Engineer: The target is tissue alpha-L-fucosidase: MMPDLAFLAEFHCVCSLQELVQTVSLGGNYLLNIGPTKDGLIVPIFQERLLALGKWLSINGEAIYASKPWRVQWEKNTTSVWYTSKGSAVYAIFLHWPENGVLNLESPITTSTTKILMLGIQGDLKWSTDPDKGLLISLPQLPPSAVPAEFAWTIKLTGVK

The starting binder is a nanobody: EVQLVESGGGLVRAGGSLRLSCAASLRSDTLMITRAGWFRQDPGKEREFVAAISWFGGSTSYPDSVKGRFTISKDNARNAVYLQMNNLKPEDTAVYYCAVKVLDRGDARFLPYWGQGTQVTVSS

Folding the sequences together gives this model.
Amino acid sequence: MMPDLAFLAEFHCVCSLQELVQTVSLGGNYLLNIGPTKDGLIVPIFQERLLALGKWLSINGEAIYASKPWRVQWEKNTTSVWYTSKGSAVYAIFLHWPENGVLNLESPITTSTTKILMLGIQGDLKWSTDPDKGLLISLPQLPPSAVPAEFAWTIKLTGVK
Amino acid sequence: EVQLVESGGGLVRAGGSLRLSCAASLRSDTLMITRAGWFRQDPGKEREFVAAISWFGGSTSYPDSVKGRFTISKDNARNAVYLQMNNLKPEDTAVYYCAVKVLDRGDARFLPYWGQGTQVTVSS
Repeated sequence: MMPDLAFLAEFHCVCSLQELVQTVSLGGNYLLNIGPTKDGLIVPIFQERLLALGKWLSINGEAIYASKPWRVQWEKNTTSVWYTSKGSAVYAIFLHWPENGVLNLESPITTSTTKILMLGIQGDLKWSTDPDKGLLISLPQLPPSAVPAEFAWTIKLTGVK
Repeated sequence: EVQLVESGGGLVRAGGSLRLSCAASLRSDTLMITRAGWFRQDPGKEREFVAAISWFGGSTSYPDSVKGRFTISKDNARNAVYLQMNNLKPEDTAVYYCAVKVLDRGDARFLPYWGQGTQVTVSS
């Protein structure tokens, strides 16, 4: 019964990393809708989510803090890609790791100065363009068992339109 | 803005199977389902979590009481959610509710929607 209350509450509130990303991309204000139980305790699943959010922000916070919606807020044809911007930088935050290790983005337009990297990982990512799919980004190797469920990853794009 | 219609409930003997269906109608093109689930409730008690599925990633979650017996699935093209219930037990008797969590991209708000419920009765 106690774990079921947490899952029921999840349908009534904004309380996950992925929902933070979607909210910020749309220009909304992220409000943590997690209250303590009537005993003054935060339900353990929400405690776990808060800790994971803080850890994620320590690496990915530049895409969130003081960011603005980009001209395109999400990708229509790519599963769960959400955009923010800060200055001339564009952040593509994806919520589903593609099975073939290639992220396709239809919205960014590359230039001669385009640089693409993943926050938290050193080195530029390789990329190319395709007439039908747009920008194709080769992702780094994902460790098979290290990734939490319902996670998010941030691509920083500079020199794009 | 969202209407959910459940079907597929009924009476079944212990050890049997049922498949519940839930069809969602979204009244605005700014709405998107982000998560779907099934809950169940005995009269006078709080709703109990049964299954959840992430709409785009497809990851699923179940409590121990149904794990291995129940399978949630979805059909994104039809905005439909299903619950395959196998090896049913009398304690699975309840009203089963479909739920979806919907993001309105127009105002960045997440809201839950619930169906009316469908009765499942498992006789011993």

How does it sit?

Analyst: Its CDR3 lies across the target's Phe11, Glu19, Gln22 and Leu26, reaching Trp74 and Trp82. CDR1 meets Glu10 and Glu150, CDR2 touches Thr79, and the framework covers the helix around Phe7. Numbering is sequential along each chain. Every structure, gain, loss and tie here is computed rather than measured.

Engineer: Take the binder mutation L111F, in CDR3. Leu111 only grazes the target's Phe11.

Analyst: Predicted binding is essentially unchanged, so leucine stays. The phenylalanine finds no lasting contact, suggesting this position contributes little.

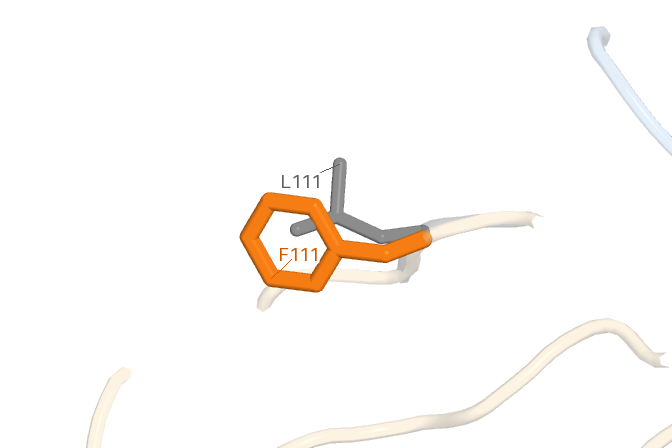
L111F, with no target residue near enough to draw; close-ups show old side chains gray, new ones orange and target residues blue. The close-ups each come from a single predicted structure, whose polar contacts are dashed; a bond that most other predictions lack is treated as absent in the text.

Engineer: What about R105F? That CDR3 arginine rests against the target's Leu26, Trp74 and Trp82.

Analyst: Computed binding goes down sharply, and no reliable pose emerges. Arginine can lay its positive charge against tryptophan rings, which phenylalanine presumably cannot replace.

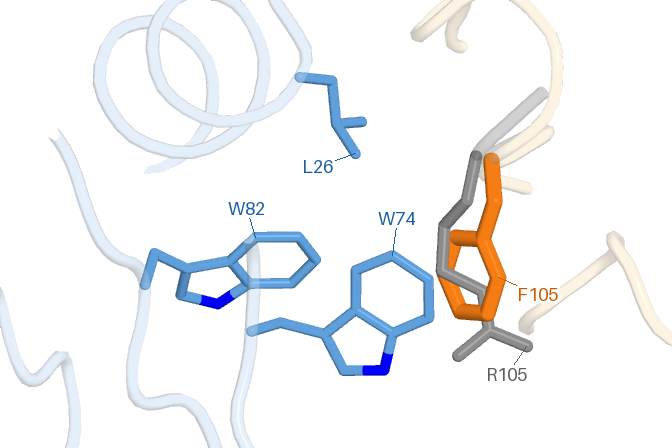
R105F laid onto the earlier pose, with the target's Leu26, Trp74 and Trp82.

Engineer: And A108Y, where the CDR3 alanine touches the target's Leu26?

Analyst: This is expected to be a much weaker binder, with no dependable placement. A long, rigid ring may not fit there.

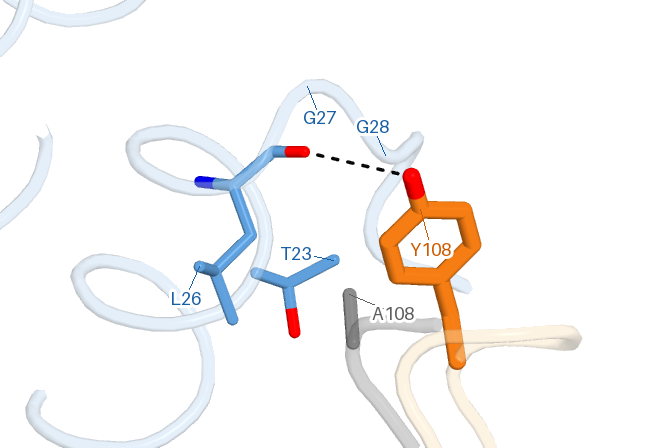
A108Y with the target's Thr23, Leu26, Gly27 and Gly28.

Engineer: In CDR2, Ala52 has no consistent target contact. What does A52P do?

Analyst: Predicted binding is improved, making this the best design so far. Pro52 packs against the target's Glu10. Binder Phe49 gains the target's Ala6, Glu10 and Phe11, while binder Phe39 loses Leu8 and Phe11. Binder Glu48 also no longer sits near the like-charged target Asp4. Proline may help by filling a gap and settling the framework differently.

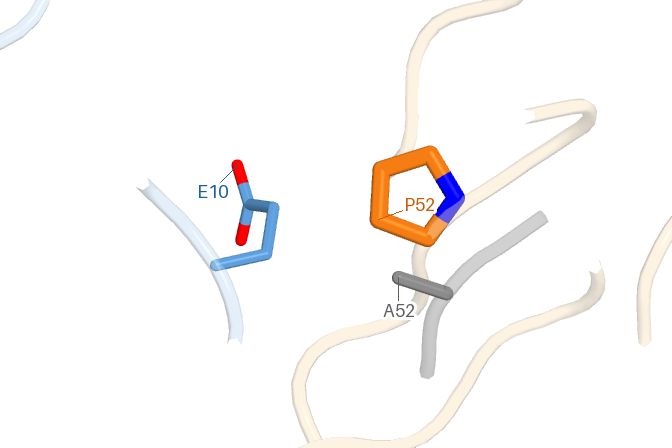
A52P with the target's Glu10.

Engineer: With Pro52 in place, consider F110Y. This CDR3 ring lies on the target's Val14, Glu19 and Gln22.

Analyst: Computed binding goes down. Tyrosine hydrogen-bonds to Gln22 and the Glu19 backbone, but binder Leu103 loses the target's Trp82, and binder Arg35 stops packing against Glu10. The new bonds may not repay burying a hydroxyl and disturbing those contacts.

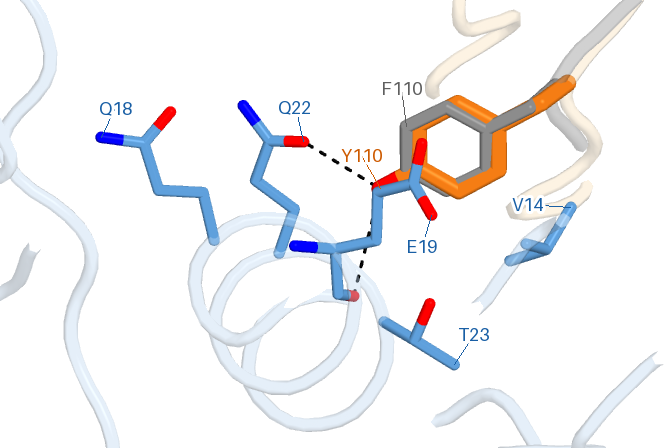
F110Y with the target's Val14, Gln18, Glu19, Gln22 and Thr23.

Engineer: What happens with R35N? This CDR1 arginine forms salt bridges with the target's Glu10 and Glu150.

Analyst: Predicted binding is reduced. Asparagine merely brushes those glutamates and Glu19, and binder Leu103 loses Trp82. It is probably too short and lacks the charge for this acidic patch.

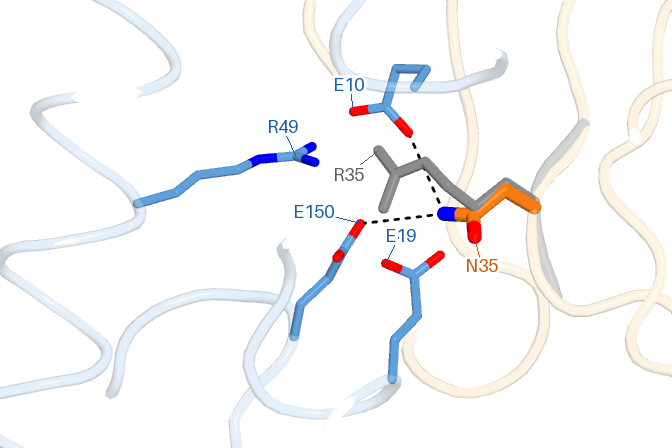
R35N with the target's Glu10, Glu19, Arg49 and Glu150.

Engineer: Now S54V, in CDR2. The serine touches and hydrogen-bonds to the target's Glu150.

Analyst: The variant is expected to be a stronger binder, so Val54 joins Pro52. Valine keeps the packing without the hydrogen bond, and binder Phe56 switches its backbone hydrogen bond from the target's His96 to Gln18. The loop may sit better that way.

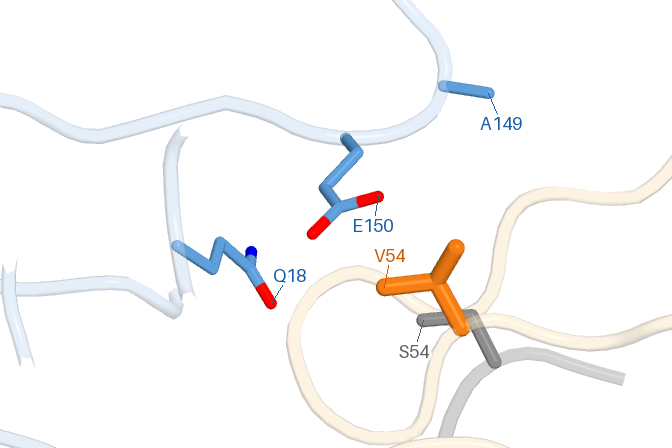
S54V with the target's Gln18, Ala149 and Glu150.

Engineer: Besides that bond, Phe56 packs against the target's Thr79, Ser80 and Leu95. How does F56M fare?

Analyst: Computed binding goes down. Methionine only skims Thr79 and Ser80, and the Gln18 bond disappears. A flexible chain likely covers this surface less well than a flat ring.

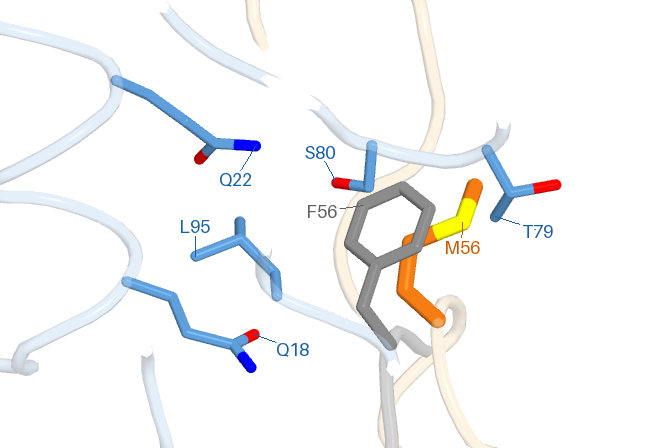
F56M with the target's Gln18, Gln22, Thr79, Ser80 and Leu95.

Engineer: What about R35N with Val54 present? Arg35 still bridges the glutamates, but also lies near the target's positive Arg49.

Analyst: Again, predicted binding is reduced. Asparagine hardly reaches the target's Phe11 and Glu19. Binder Lys101 loses its hydrogen bonds to the target backbone, and binder Phe110 loses Val14. The salt bridges apparently outweigh any repulsion.

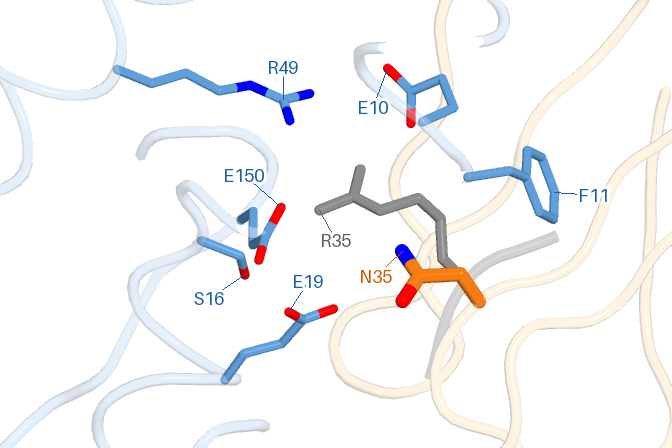
R35N with the target's Glu10, Phe11, Ser16, Glu19, Arg49 and Glu150.

Engineer: Take K101F, in CDR3. The lysine touches the target's Phe11, pairs with Glu19 and hydrogen-bonds to the backbone of Glu10 and Cys13.

Analyst: Computed binding goes down steeply, leaving no trustworthy pose. Phenylalanine offers neither charge nor a side-chain donor, so those polar partners probably go unsatisfied.

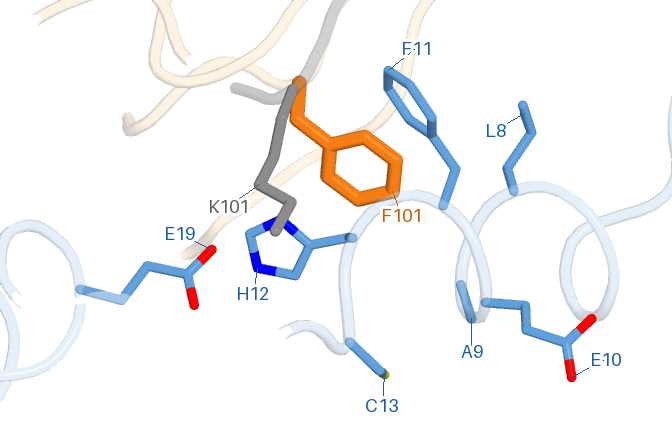
K101F with target residues including Glu10, Phe11, Cys13 and Glu19.

Engineer: And F56W? The phenylalanine still covers the target's Thr79, Ser80 and Leu95, with its backbone bonded to Gln18.

Analyst: Predicted binding is improved, and Trp56 is carried forward with Pro52 and Val54. Its partners are the same, so they don't explain the gain. The broader ring may cover them more fully.

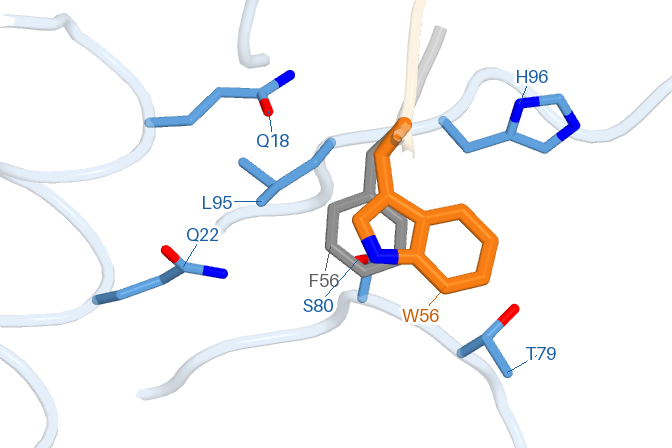
F56W with target residues including Gln18, Thr79, Ser80 and Leu95.

Engineer: Thr60, in CDR2, lightly touches the target's Glu10 and Ala149. What does T60V bring?

Analyst: It is expected to be a weaker binder than the best design so far. Valine makes no persistent contact, binder Pro52 and Phe49 both lose Glu10, and Phe49 also loses Ala6. Threonine's hydroxyl may help position these neighbors.

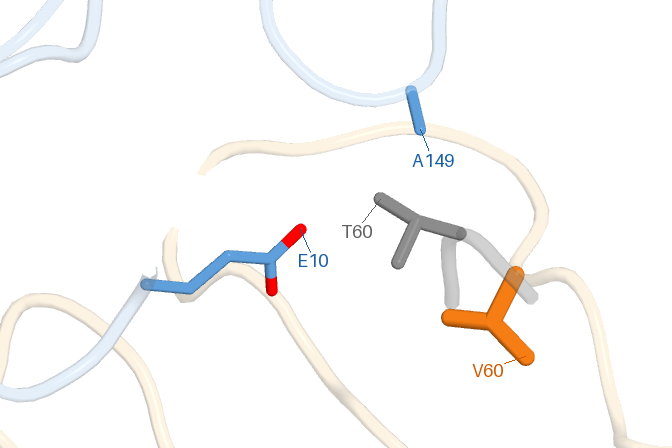
T60V with the target's Glu10 and Ala149.

Engineer: Back at Ala108, against the target's Leu26, what about A108I?

Analyst: Predicted binding is about the same, and alanine stays. Isoleucine adds the target's Thr23, but binder Lys101 loses its Glu10 bond and Leu103 loses Trp82, perhaps cancelling the gain. The site seems to tolerate moderate bulk, though not tyrosine.

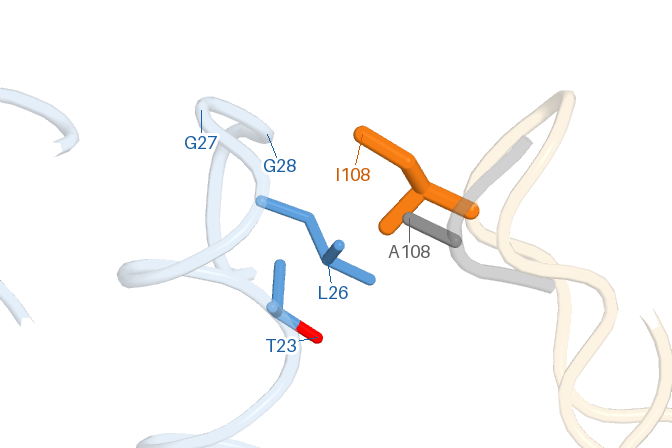
A108I with the target's Thr23, Leu26, Gly27 and Gly28.

Engineer: Ala99, at the base of CDR3, touches the target's Phe11. How does A99W do?

Analyst: Computed binding goes down a long way. Tryptophan still meets Phe11, and new contacts appear elsewhere, but the binder's Arg35, Phe49 and Trp56 lose packing against Glu10, Ala6 and Leu95, respectively. The bulk probably shifts the whole interface.

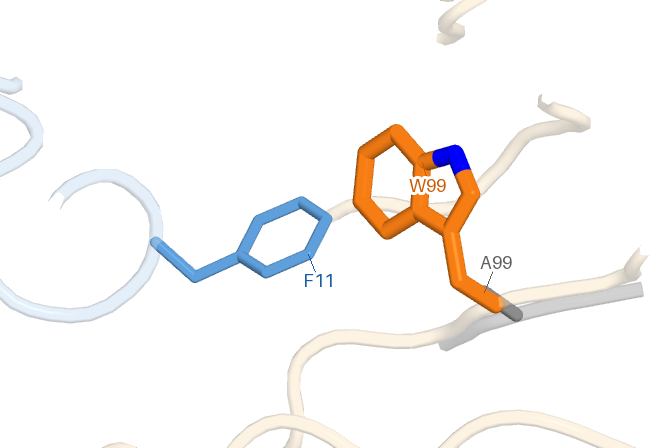
A99W with the target's Phe11.

Engineer: And L103T? This CDR3 leucine nestles among the target's Gln22, Leu26 and Trp82.

Analyst: Predicted binding is greatly reduced, and no convincing pose remains. Shorter, more polar threonine likely leaves this largely hydrophobic patch unfilled.

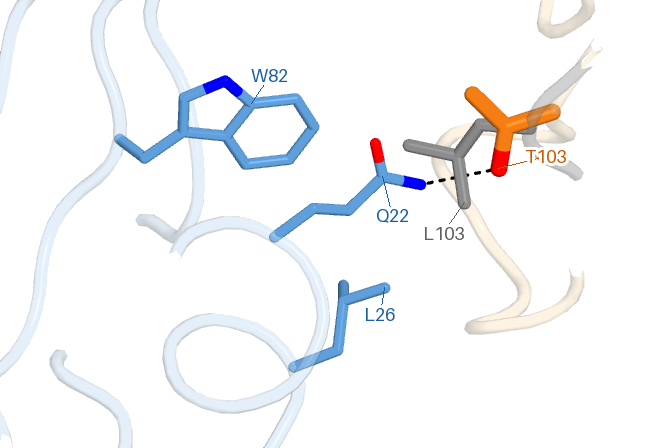
L103T with the target's Gln22, Leu26 and Trp82.

Engineer: Which design comes out best overall?

Analyst: The one combining A52P, S54V and F56W, all in CDR2. It is expected to be a much stronger binder than the start, with moderate confidence in the modelled interface. Its sequence is: EVQLVESGGGLVRAGGSLRLSCAASLRSDTLMITRAGWFRQDPGKEREFVAPIVWWGGSTSYPDSVKGRFTISKDNARNAVYLQMNNLKPEDTAVYYCAVKVLDRGDARFLPYWGQGTQVTVSS

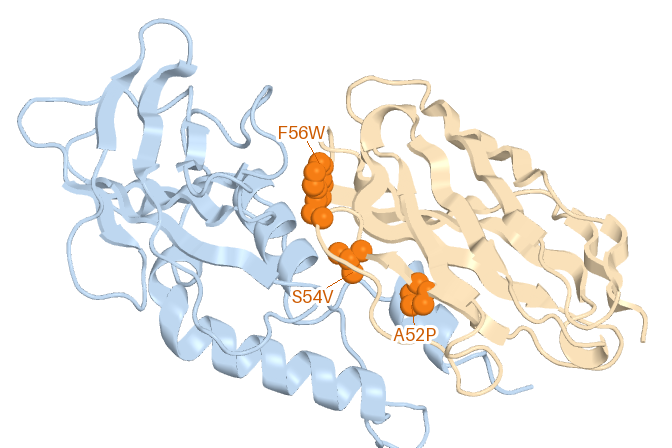
The final complex, with the target pale blue, the binder pale orange and side chains differing from the start as orange spheres.

Engineer: So what does this target want from a binder?

Analyst: The predictions favor long, positive side chains at binder positions 35 and 101, facing the target's Glu10, Glu150 and Glu19. Around its Leu26 and Trp82, they favor leucine at binder position 103 and arginine at 105, with phenylalanine at 110 over Val14. In CDR2, they prefer proline at 52, valine at 54, a broad aromatic at 56 and threonine at 60.

They argue against removing those positive charges, placing large rings at 99 or 108, shortening Leu103 to threonine or adding a hydroxyl at 110. At no step does an extra contact alone guarantee a predicted gain, so watch what each mutation costs its neighbors.